# Substitutions in a nanobody against a winged helix protein

The target is a winged helix DNA-binding protein from Solirubrobacter, possibly a single domain of it. The site spans helices and loops that carry both hydrophobic and charged side chains.

Target sequence: MAIEAILRAGRAAIDELHRRLAERGHPDVRPAHGYAFQAIGADGTTASALGERLNVTKQAAGQMVDELTRLGYVTREPDPADGRRRLVQLTPRGVDCLRASADVFEEIVAEWRARGDDVDAAVAALTGLTDLYGGALRPIW

Starting nanobody, numbered sequentially along the chain: QVQLQESGGGLVQPGGSLRLSCAASGTSSSLFFVGWYRQAPGKERELVASIFLLGFTDYAESVEGRFTISRDNVKNTLYLQMNSLKPEDTAMYYCRDFLYDSWGQGTQVTVSS

Structure prediction before any mutation:
């Protein structure tokens, strides 16, 4: 079934990402953390804004930030534009995790192409599916 | 290291459209965490739109619905389609790669009646 294949392929790629991240010094990173890193971005954000971007409560976003701080992936720093605010920012370890993730996804796609599959045709077909419903895929990982 | 070169800026009337391009070159997988910033005279540089790993996008509230960020990983090019332009969109527009903290030189967009 086409929908099952789409979902299983996505899950397999994310599981393989985390297996390889563990080998590259990121054994405690979960899929929700990867989404948070992207929502924090290069400039940082407040915990409140992070909660909005993740579609979770401010309290849940704060708990995520506390966990990522303990793991060494983020800090809370005074906002240079408003010293009363705290910005959640990625540490060098957080940036390294994003860089490693990009490298792993490139490896996964290269391995897929090496099977002889027509990856470009598959991507075109999946793009056509997302175009039917008028939106870009929103990461849930 | 990644090198970024913007193009597509210019003078346009209110309500018009422009498409900015940012060509990336270098030795690594550029364009996985990239975005457009802008700086109007007398203002701080602000994030306009970003596109992240797995295609997750984010937009400043002032441009949502009017601007669209996209990328072409075959051409290694980031785009910003700017529709329904307003005078307040007048700014220097910069492309940025977040992983390597690399910036382009900027392209000027001027919206005047």
């Amino acid at each position: 079934m086409a929908i099952e294949a789409i979902l299983r392929a996505g899950r397999a790629a994310i599981d393989e990402l985390h297996r390889r991240l563990a080998e590259r010094g990121h054994p405690d990173v979960r899929p929700a953390h990867g989404y948070a890193f992207q929502a924090i971005g290069a400039d940082g954000t407040t915990a409140s804004a992070l909660g909005e971007r993740l579609n979770v409560t401010k309290q849940a976003a704060g708990q995520m930030v506390d966990e990522l701080t303990r793991l060494g992936y983020v800090t809370r720093e005074p906002d240079p534009a408003d010293g009363r605010r705290r910005l959640v920012q990625l540490t060098p370890r957080g940036v390294d995790c994003l860089r490693a993730s990009a490298d792993v996804f490139e490896e996964i796609v290269a391995e897929w192409r090496a099977r002889g599959d027509d990856v470009d045709a598959a991507v075109a077909a999946l793009t056509g599916l997302t175009d039917l419903y008028g939106g870009a895929l929103r990461p849930i990982w | 290291q990644v090198q970024l070169q913007e193009s597509g800026g210019g003078l346009v009337q209110p309500g018009g459209s422009l498409r900015l391009s940012c060509a990336a070159s270098g030795t690594s997988s550029s364009l996985f965490f990239v975005g457009w910033y802008r700086q109007a005279p007398g203002k701080e540089r602000e994030l306009v739109a970003s596109i992240f790993l797995l295609g997750f996008t984010d937009y400043a509230e002032s441009v949502e619905g009017r601007f669209t960020i996209s990328r072409d990983n075959v051409k290694n090019t980031l785009y910003l389609q700017m529709n329904s332009l307003k005078p307040e969109d007048t700014a220097m527009y910069y492309c940025r790669d977040f992983l390597y903290d690399s910036w382009g030189q900027g392209t000027q967009v001027t919206v005047s009646s």

All structures and binding effects here are model predictions, and experiments might show otherwise. Each mutant is compared with the parent sequence, the best design up to that point.

## 1. Position 33

The binder takes isoleucine in place of CDR1 Phe33, which rests against target Gln38 and Leu98. The mutant is predicted to be affinity-preserving, and the parent stays. Ile33 keeps only Leu98, suggesting that this hydrophobic contact is enough.

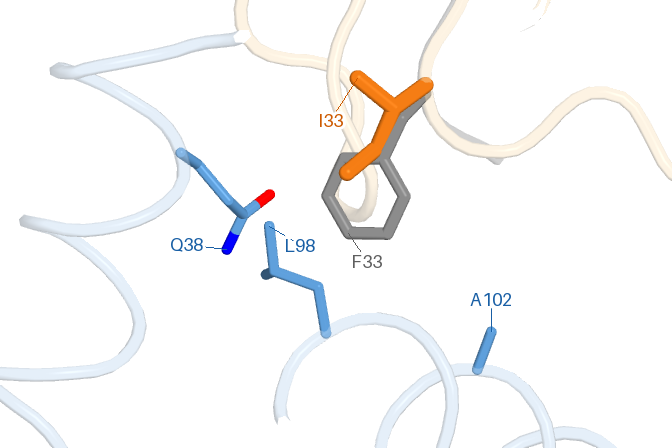
Isoleucine in place of Phe33 near target Gln38, Leu98 and Ala102, with the old side chain gray, the new orange and target residues blue. Throughout, dashed lines are the polar contacts of just the one model drawn; only those that persist from model to model count as bonds in the text.

## 2. Position 52

Histidine goes in place of CDR2 Phe52, which touches target Gln38 and Gly41. Introduced into the binder, it conserves predicted affinity, so the parent stays. His52 loses Gly41 but still meets Gln38, as binder Leu53's side chain now does. A smaller, more polar ring appears tolerable.

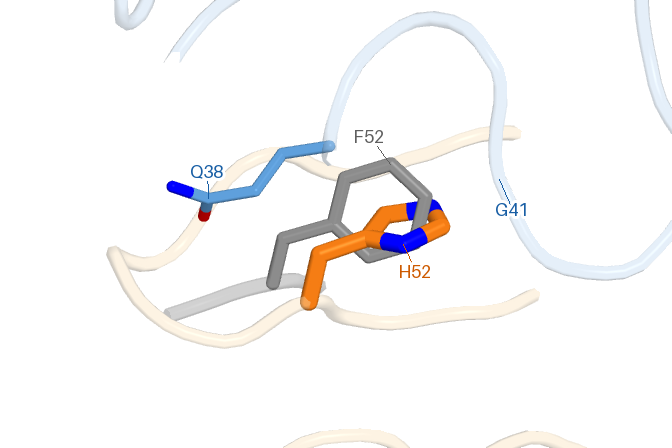
Histidine in place of Phe52, with target Gln38 and Gly41.

## 3. Position 33

This mutant has methionine in place of Phe33, the neighbor of target Gln38 and Leu98. It matches the parent in modelled binding and is not adopted. Met33 retains only Leu98, while binder Leu54 reaches target Leu137. Position 33 seems not to require a ring.

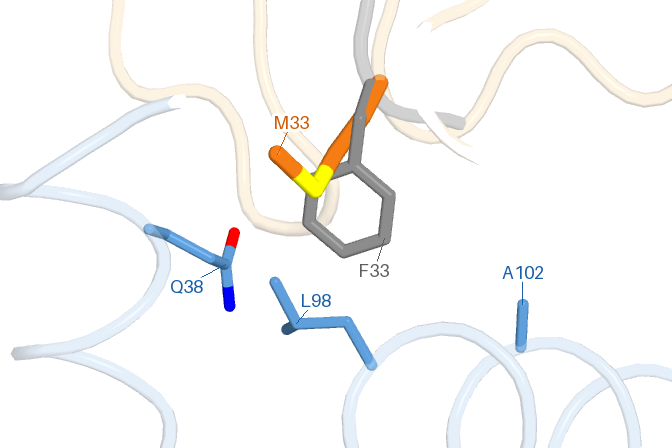
Methionine in place of Phe33, with target Gln38, Leu98 and Ala102.

## 4. Positions 32 and 99

Tyrosine goes in place of CDR1 Phe32, which contacts target Ala102 and Glu106, and glutamate in place of CDR3 Leu99, which lies against target Leu98 and Arg99 and makes a backbone hydrogen bond to the latter. The result: predicted binding down, parent retained.

Tyr32 keeps the same partners. Glu99 forms a salt bridge with target Arg99 but loses Leu98 and the backbone bond, and binder Tyr100 trades packing for a hydrogen bond to that arginine. The new charge pair may not repay the lost packing, though neither substitution is isolated.

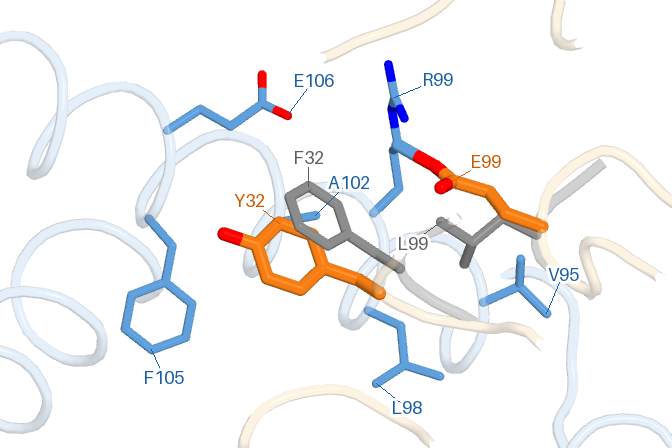
Glutamate in place of Leu99 and tyrosine in place of Phe32, with target Leu98, Arg99, Ala102 and Glu106.

## 5. Position 54

Alanine goes in place of CDR2 Leu54, which has no consistent target contact. With this change, binding is expected to stay level, and the parent stands. Ala54 touches target Tyr35, and its backbone hydrogen-bonds to Gln38 and to the Leu137 backbone. The contacts do not explain the lack of gain.

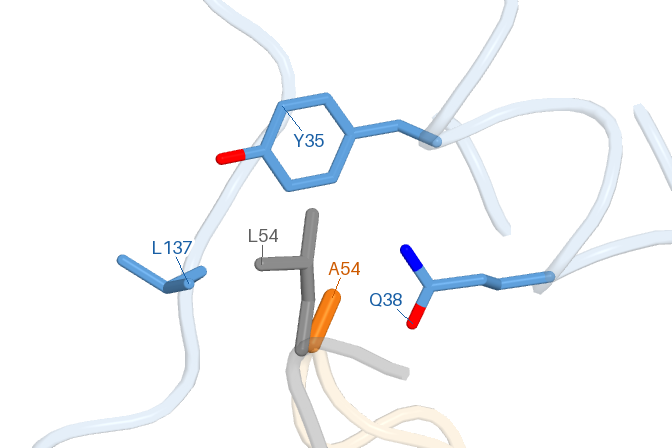
Alanine in place of Leu54 near target Tyr35, Gln38 and Leu137, with the old binder overlaid on the new pose.

## 6. Position 32

Consider arginine in place of Phe32, beside target Ala102 and Glu106. It improves predicted binding, and this mutant becomes the parent. Arg32 preserves both contacts and adds salt bridges to target Asp103 and Glu106, although binder Leu53 loses target Phe105. Arginine probably suits this acidic patch because its long stem packs while its tip supplies positive charge.

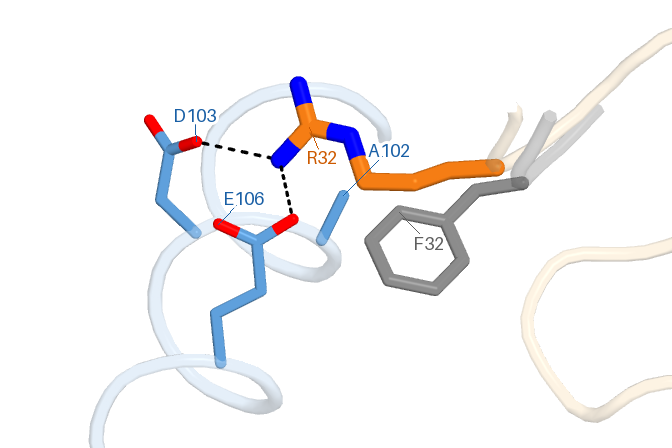
Arginine in place of Phe32, with target Ala102, Asp103 and Glu106.

## 7. Position 58

Glycine goes in place of CDR2 Asp58, which forms a salt bridge with target Arg53. The mutant is predicted to be affinity-lowering and is dropped. Gly58 makes no lasting contact. Binder Leu53 regains target Phe105, but that apparently cannot offset the missing charge pair.

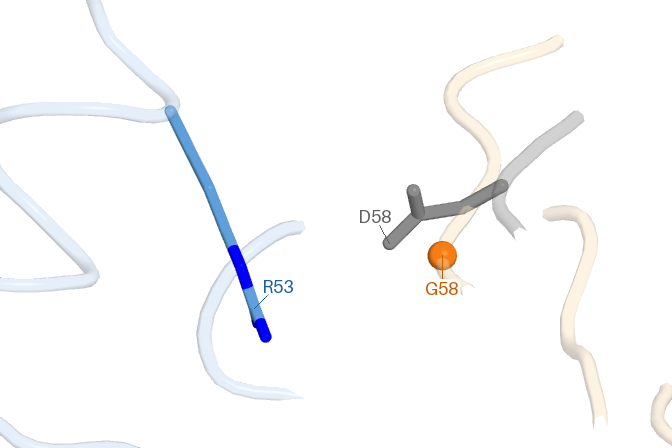
Glycine in place of Asp58, with target Arg53.

## 8. Positions 52 and 56

CDR2 takes tryptophan in place of Phe52, now against target Gln38 and Ala39, and tyrosine in place of Phe56, against target Leu137. Together they give improved predicted affinity, and both enter the parent sequence.

Trp52 extends to target Tyr35 and Arg53 while keeping the earlier partners, and Tyr56 lies against Pro139 instead of Leu137. The broad indole ring plausibly covers more surface, but this mutant cannot apportion the credit.

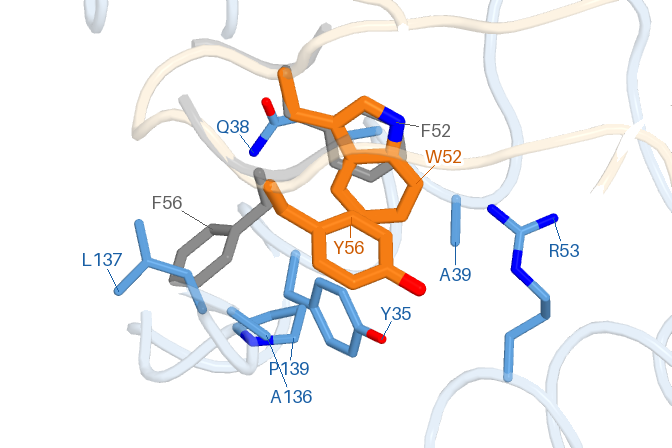
Tryptophan in place of Phe52 and tyrosine in place of Phe56, with target Tyr35, Gln38, Ala39, Arg53, Leu137 and Pro139.

## 9. Positions 55 and 98

This binder carries alanine in place of CDR2 Gly55, which has no regular target partner, and leucine in place of CDR3 Phe98, which touches target Ala42. It falls far short of the parent in modelled binding and is discarded.

Ala55 grazes target Leu137, and Leu98 of the binder keeps Ala42. Binder Trp52 exchanges target Tyr35 and Ala39 for Gly41 and Leu98, while binder Phe33 swaps Gln38 for Ala102. Either substitution could be unsettling these rings.

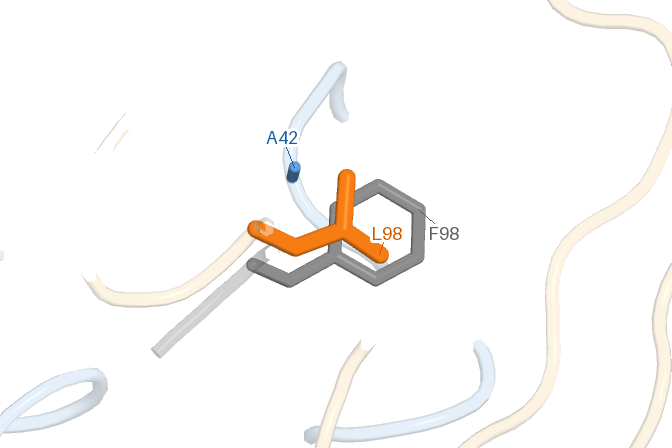
Leucine in place of Phe98, with target Ala42.

## 10. Positions 54 and 96

Glutamate goes in place of Leu54, which in this parent contacts target Phe105 and Trp141, and glycine in place of CDR3 Arg96, the salt-bridge partner of target Asp43. The result: predicted binding sharply down, parent retained.

The mutant cannot be placed reliably on the target, so its contacts are unknown. A charge beside aromatic rings and the removal of a salt bridge are both plausible causes.

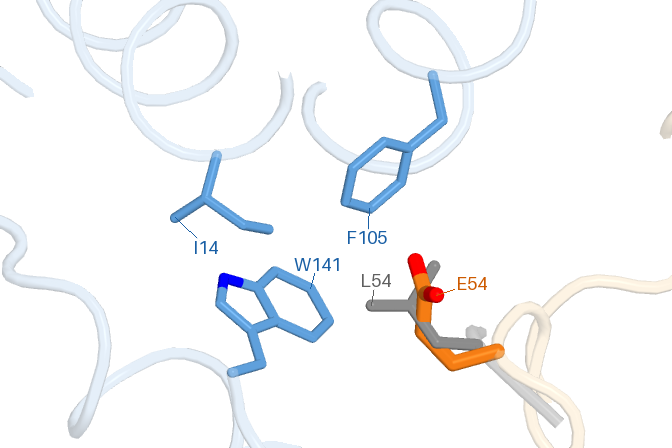
Glutamate in place of Leu54 near target Ile14, Phe105 and Trp141, with the mutant overlaid on the earlier pose.

## 11. Position 52

Valine goes in place of Trp52, which spans target Tyr35, Gln38, Ala39 and Arg53. With this change, binding is expected to decrease, and the parent stands.

Val52 reaches only Gln38, and the binder moves. Its Phe33 and framework Leu47 find new contacts, but Arg32 loses its salt bridges and CDR1 Ser30 its hydrogen bond to target Glu106. The large ring may help hold the whole binder in position.

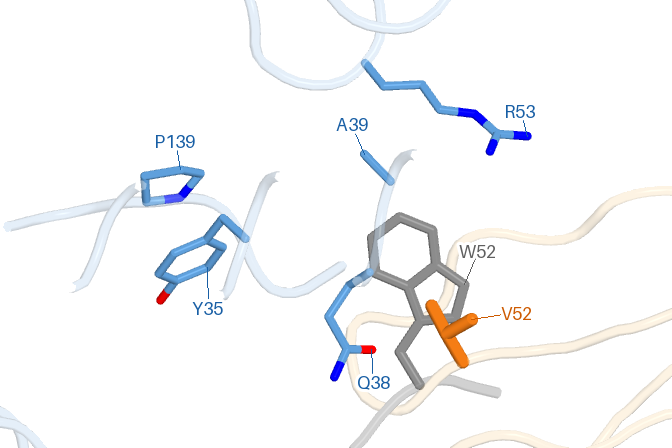
Valine in place of Trp52, with target Tyr35, Gln38, Ala39 and Arg53.

## 12. Positions 33 and 96

Consider isoleucine in place of Phe33, beside target Gln38 and Leu98, with serine in place of Arg96, paired with target Asp43. Predicted binding worsens greatly, and neither is kept.

Ile33 again holds only Leu98, and Ser96 has no stable contact. Binder framework Tyr37 loses its hydrogen bond to Asp43, and Trp52 loses target Tyr35. Since isoleucine alone is tolerated in the starting design, losing the arginine is the likelier cause.

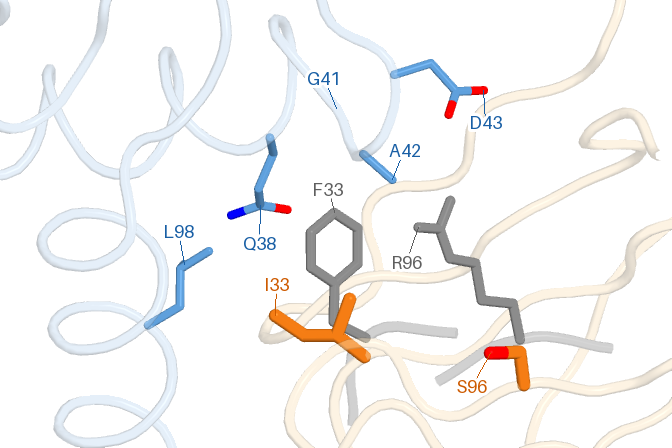
Isoleucine in place of Phe33 and serine in place of Arg96, with target Gln38, Asp43 and Leu98.

## 13. Position 52

Threonine goes in place of Trp52, the ring against target Tyr35, Gln38, Ala39 and Arg53. The mutant is predicted to be strongly affinity-lowering and is dropped.

Thr52 retains only Gln38. Binder Leu54 leaves target Phe105 for Gln38 and Leu137, and the binder's Ser30 hydrogen bond and Arg96 salt bridge disappear. As with valine, a short branched side chain probably leaves too much surface uncovered.

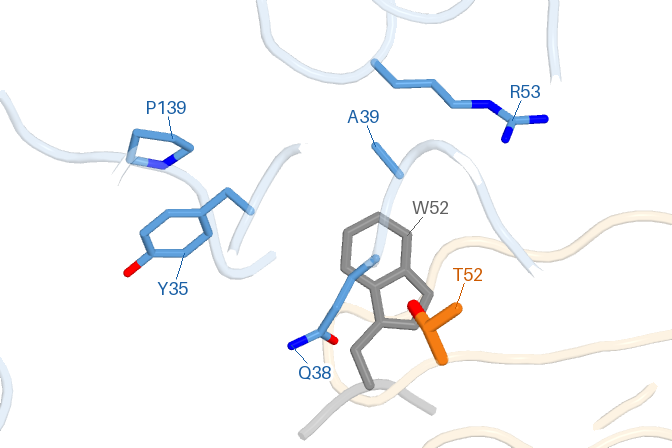
Threonine in place of Trp52, with target Tyr35, Gln38, Ala39 and Arg53.

## 14. Position 53

Tyrosine goes in place of CDR2 Leu53, which nestles among target Gln38, Ala102 and Trp141 and hydrogen-bonds to Gln38 through its backbone. Introduced into the binder, it severely compromises predicted affinity, so the parent stays.

Tyr53 contacts Ala102 and Phe105, giving up Gln38 and Trp141. Binder Ser30, Phe33 and Trp52 lose contacts too, suggesting that the ring fits poorly in leucine's space.

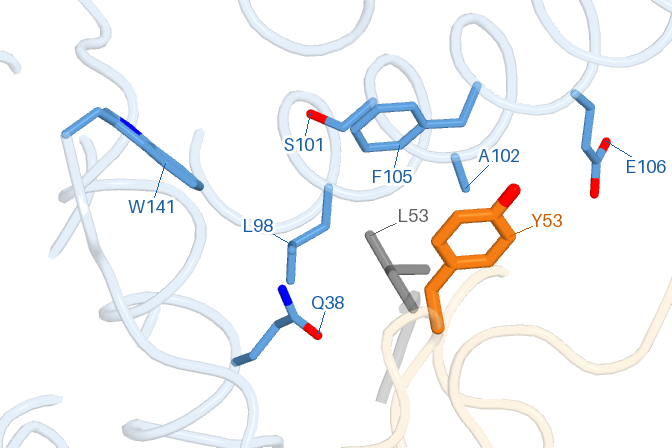
Tyrosine in place of Leu53, with target Gln38, Ala102, Phe105 and Trp141.

## 15. Positions 30 and 96

This binder carries glycine in place of Ser30, hydrogen-bonded to target Glu106, and leucine in place of Arg96, paired with target Asp43. It badly underperforms the parent in modelled binding and is discarded.

Neither new residue holds a contact, and the binder repositions. Its Ser29 takes over Glu106, but Arg32 loses target Asp103 and Tyr37 loses Asp43. The shared pattern among Arg96 mutants points toward that salt bridge, although each includes another substitution.

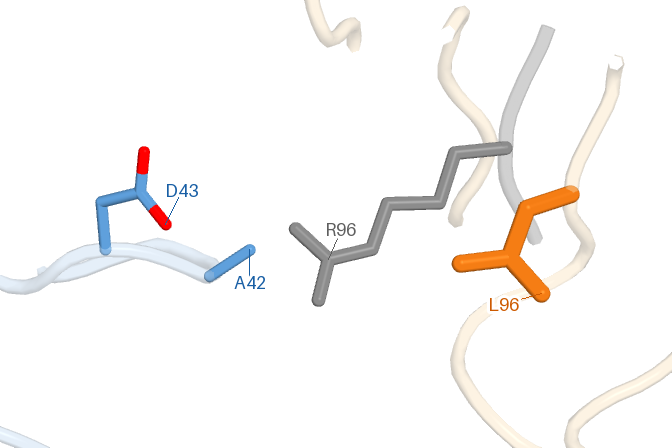
Leucine in place of Arg96, with target Ala42 and Asp43.

## 16. Positions 53 and 100

Threonine goes in place of Leu53, among target Gln38, Ala102 and Trp141, and aspartate in place of CDR3 Tyr100, against target Arg99. The result: predicted binding far down, parent retained.

Thr53 only brushes Ala102, Asp100 forms no lasting salt bridge, and binder Trp52 loses target Arg53. Lost packing at either position could be responsible.

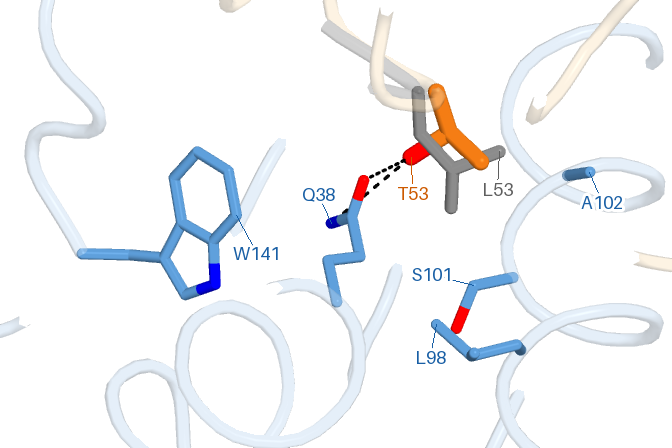
Threonine in place of Leu53, with target Gln38, Ala102 and Trp141.

## What the target wants

The best design is mutant 8, carrying Arg32, Trp52 and Tyr56. It has a confidently modelled interface and is predicted to bind far better than the starting nanobody.

Final sequence: QVQLQESGGGLVQPGGSLRLSCAASGTSSSLRFVGWYRQAPGKERELVASIWLLGYTDYAESVEGRFTISRDNVKNTLYLQMNSLKPEDTAMYYCRDFLYDSWGQGTQVTVSS

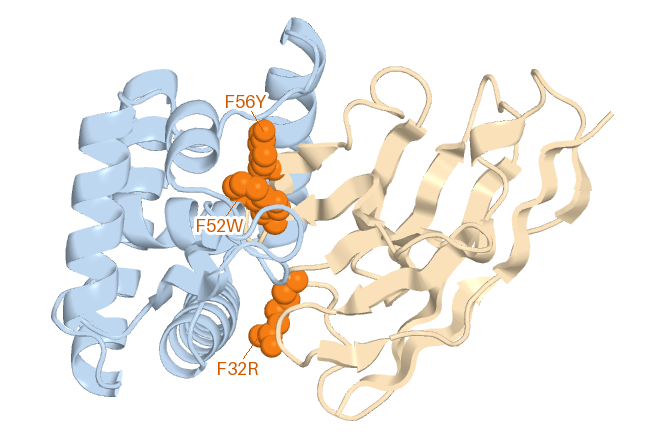
The final complex, with the target pale blue, the binder pale orange and side chains that differ from the start as orange spheres.

The predictions favor complementary charges on the binder: Arg32 facing target Asp103 and Glu106, Asp58 facing Arg53, and probably Arg96, alongside Tyr37, facing Asp43. They also favor a broad aromatic side chain at binder position 52, over target Tyr35, Gln38 and Ala39, and leucine at 53, with its backbone bond to Gln38. Binder position 33 accepts several hydrophobic side chains against target Leu98.

The models disfavor short branched residues at 52, tyrosine at 53 and removal of the salt bridges. Less certainly, since the evidence comes from paired substitutions, they argue against acidic replacements for binder Leu54, Leu99 and Tyr100, and against changing Gly55 and Phe98 together.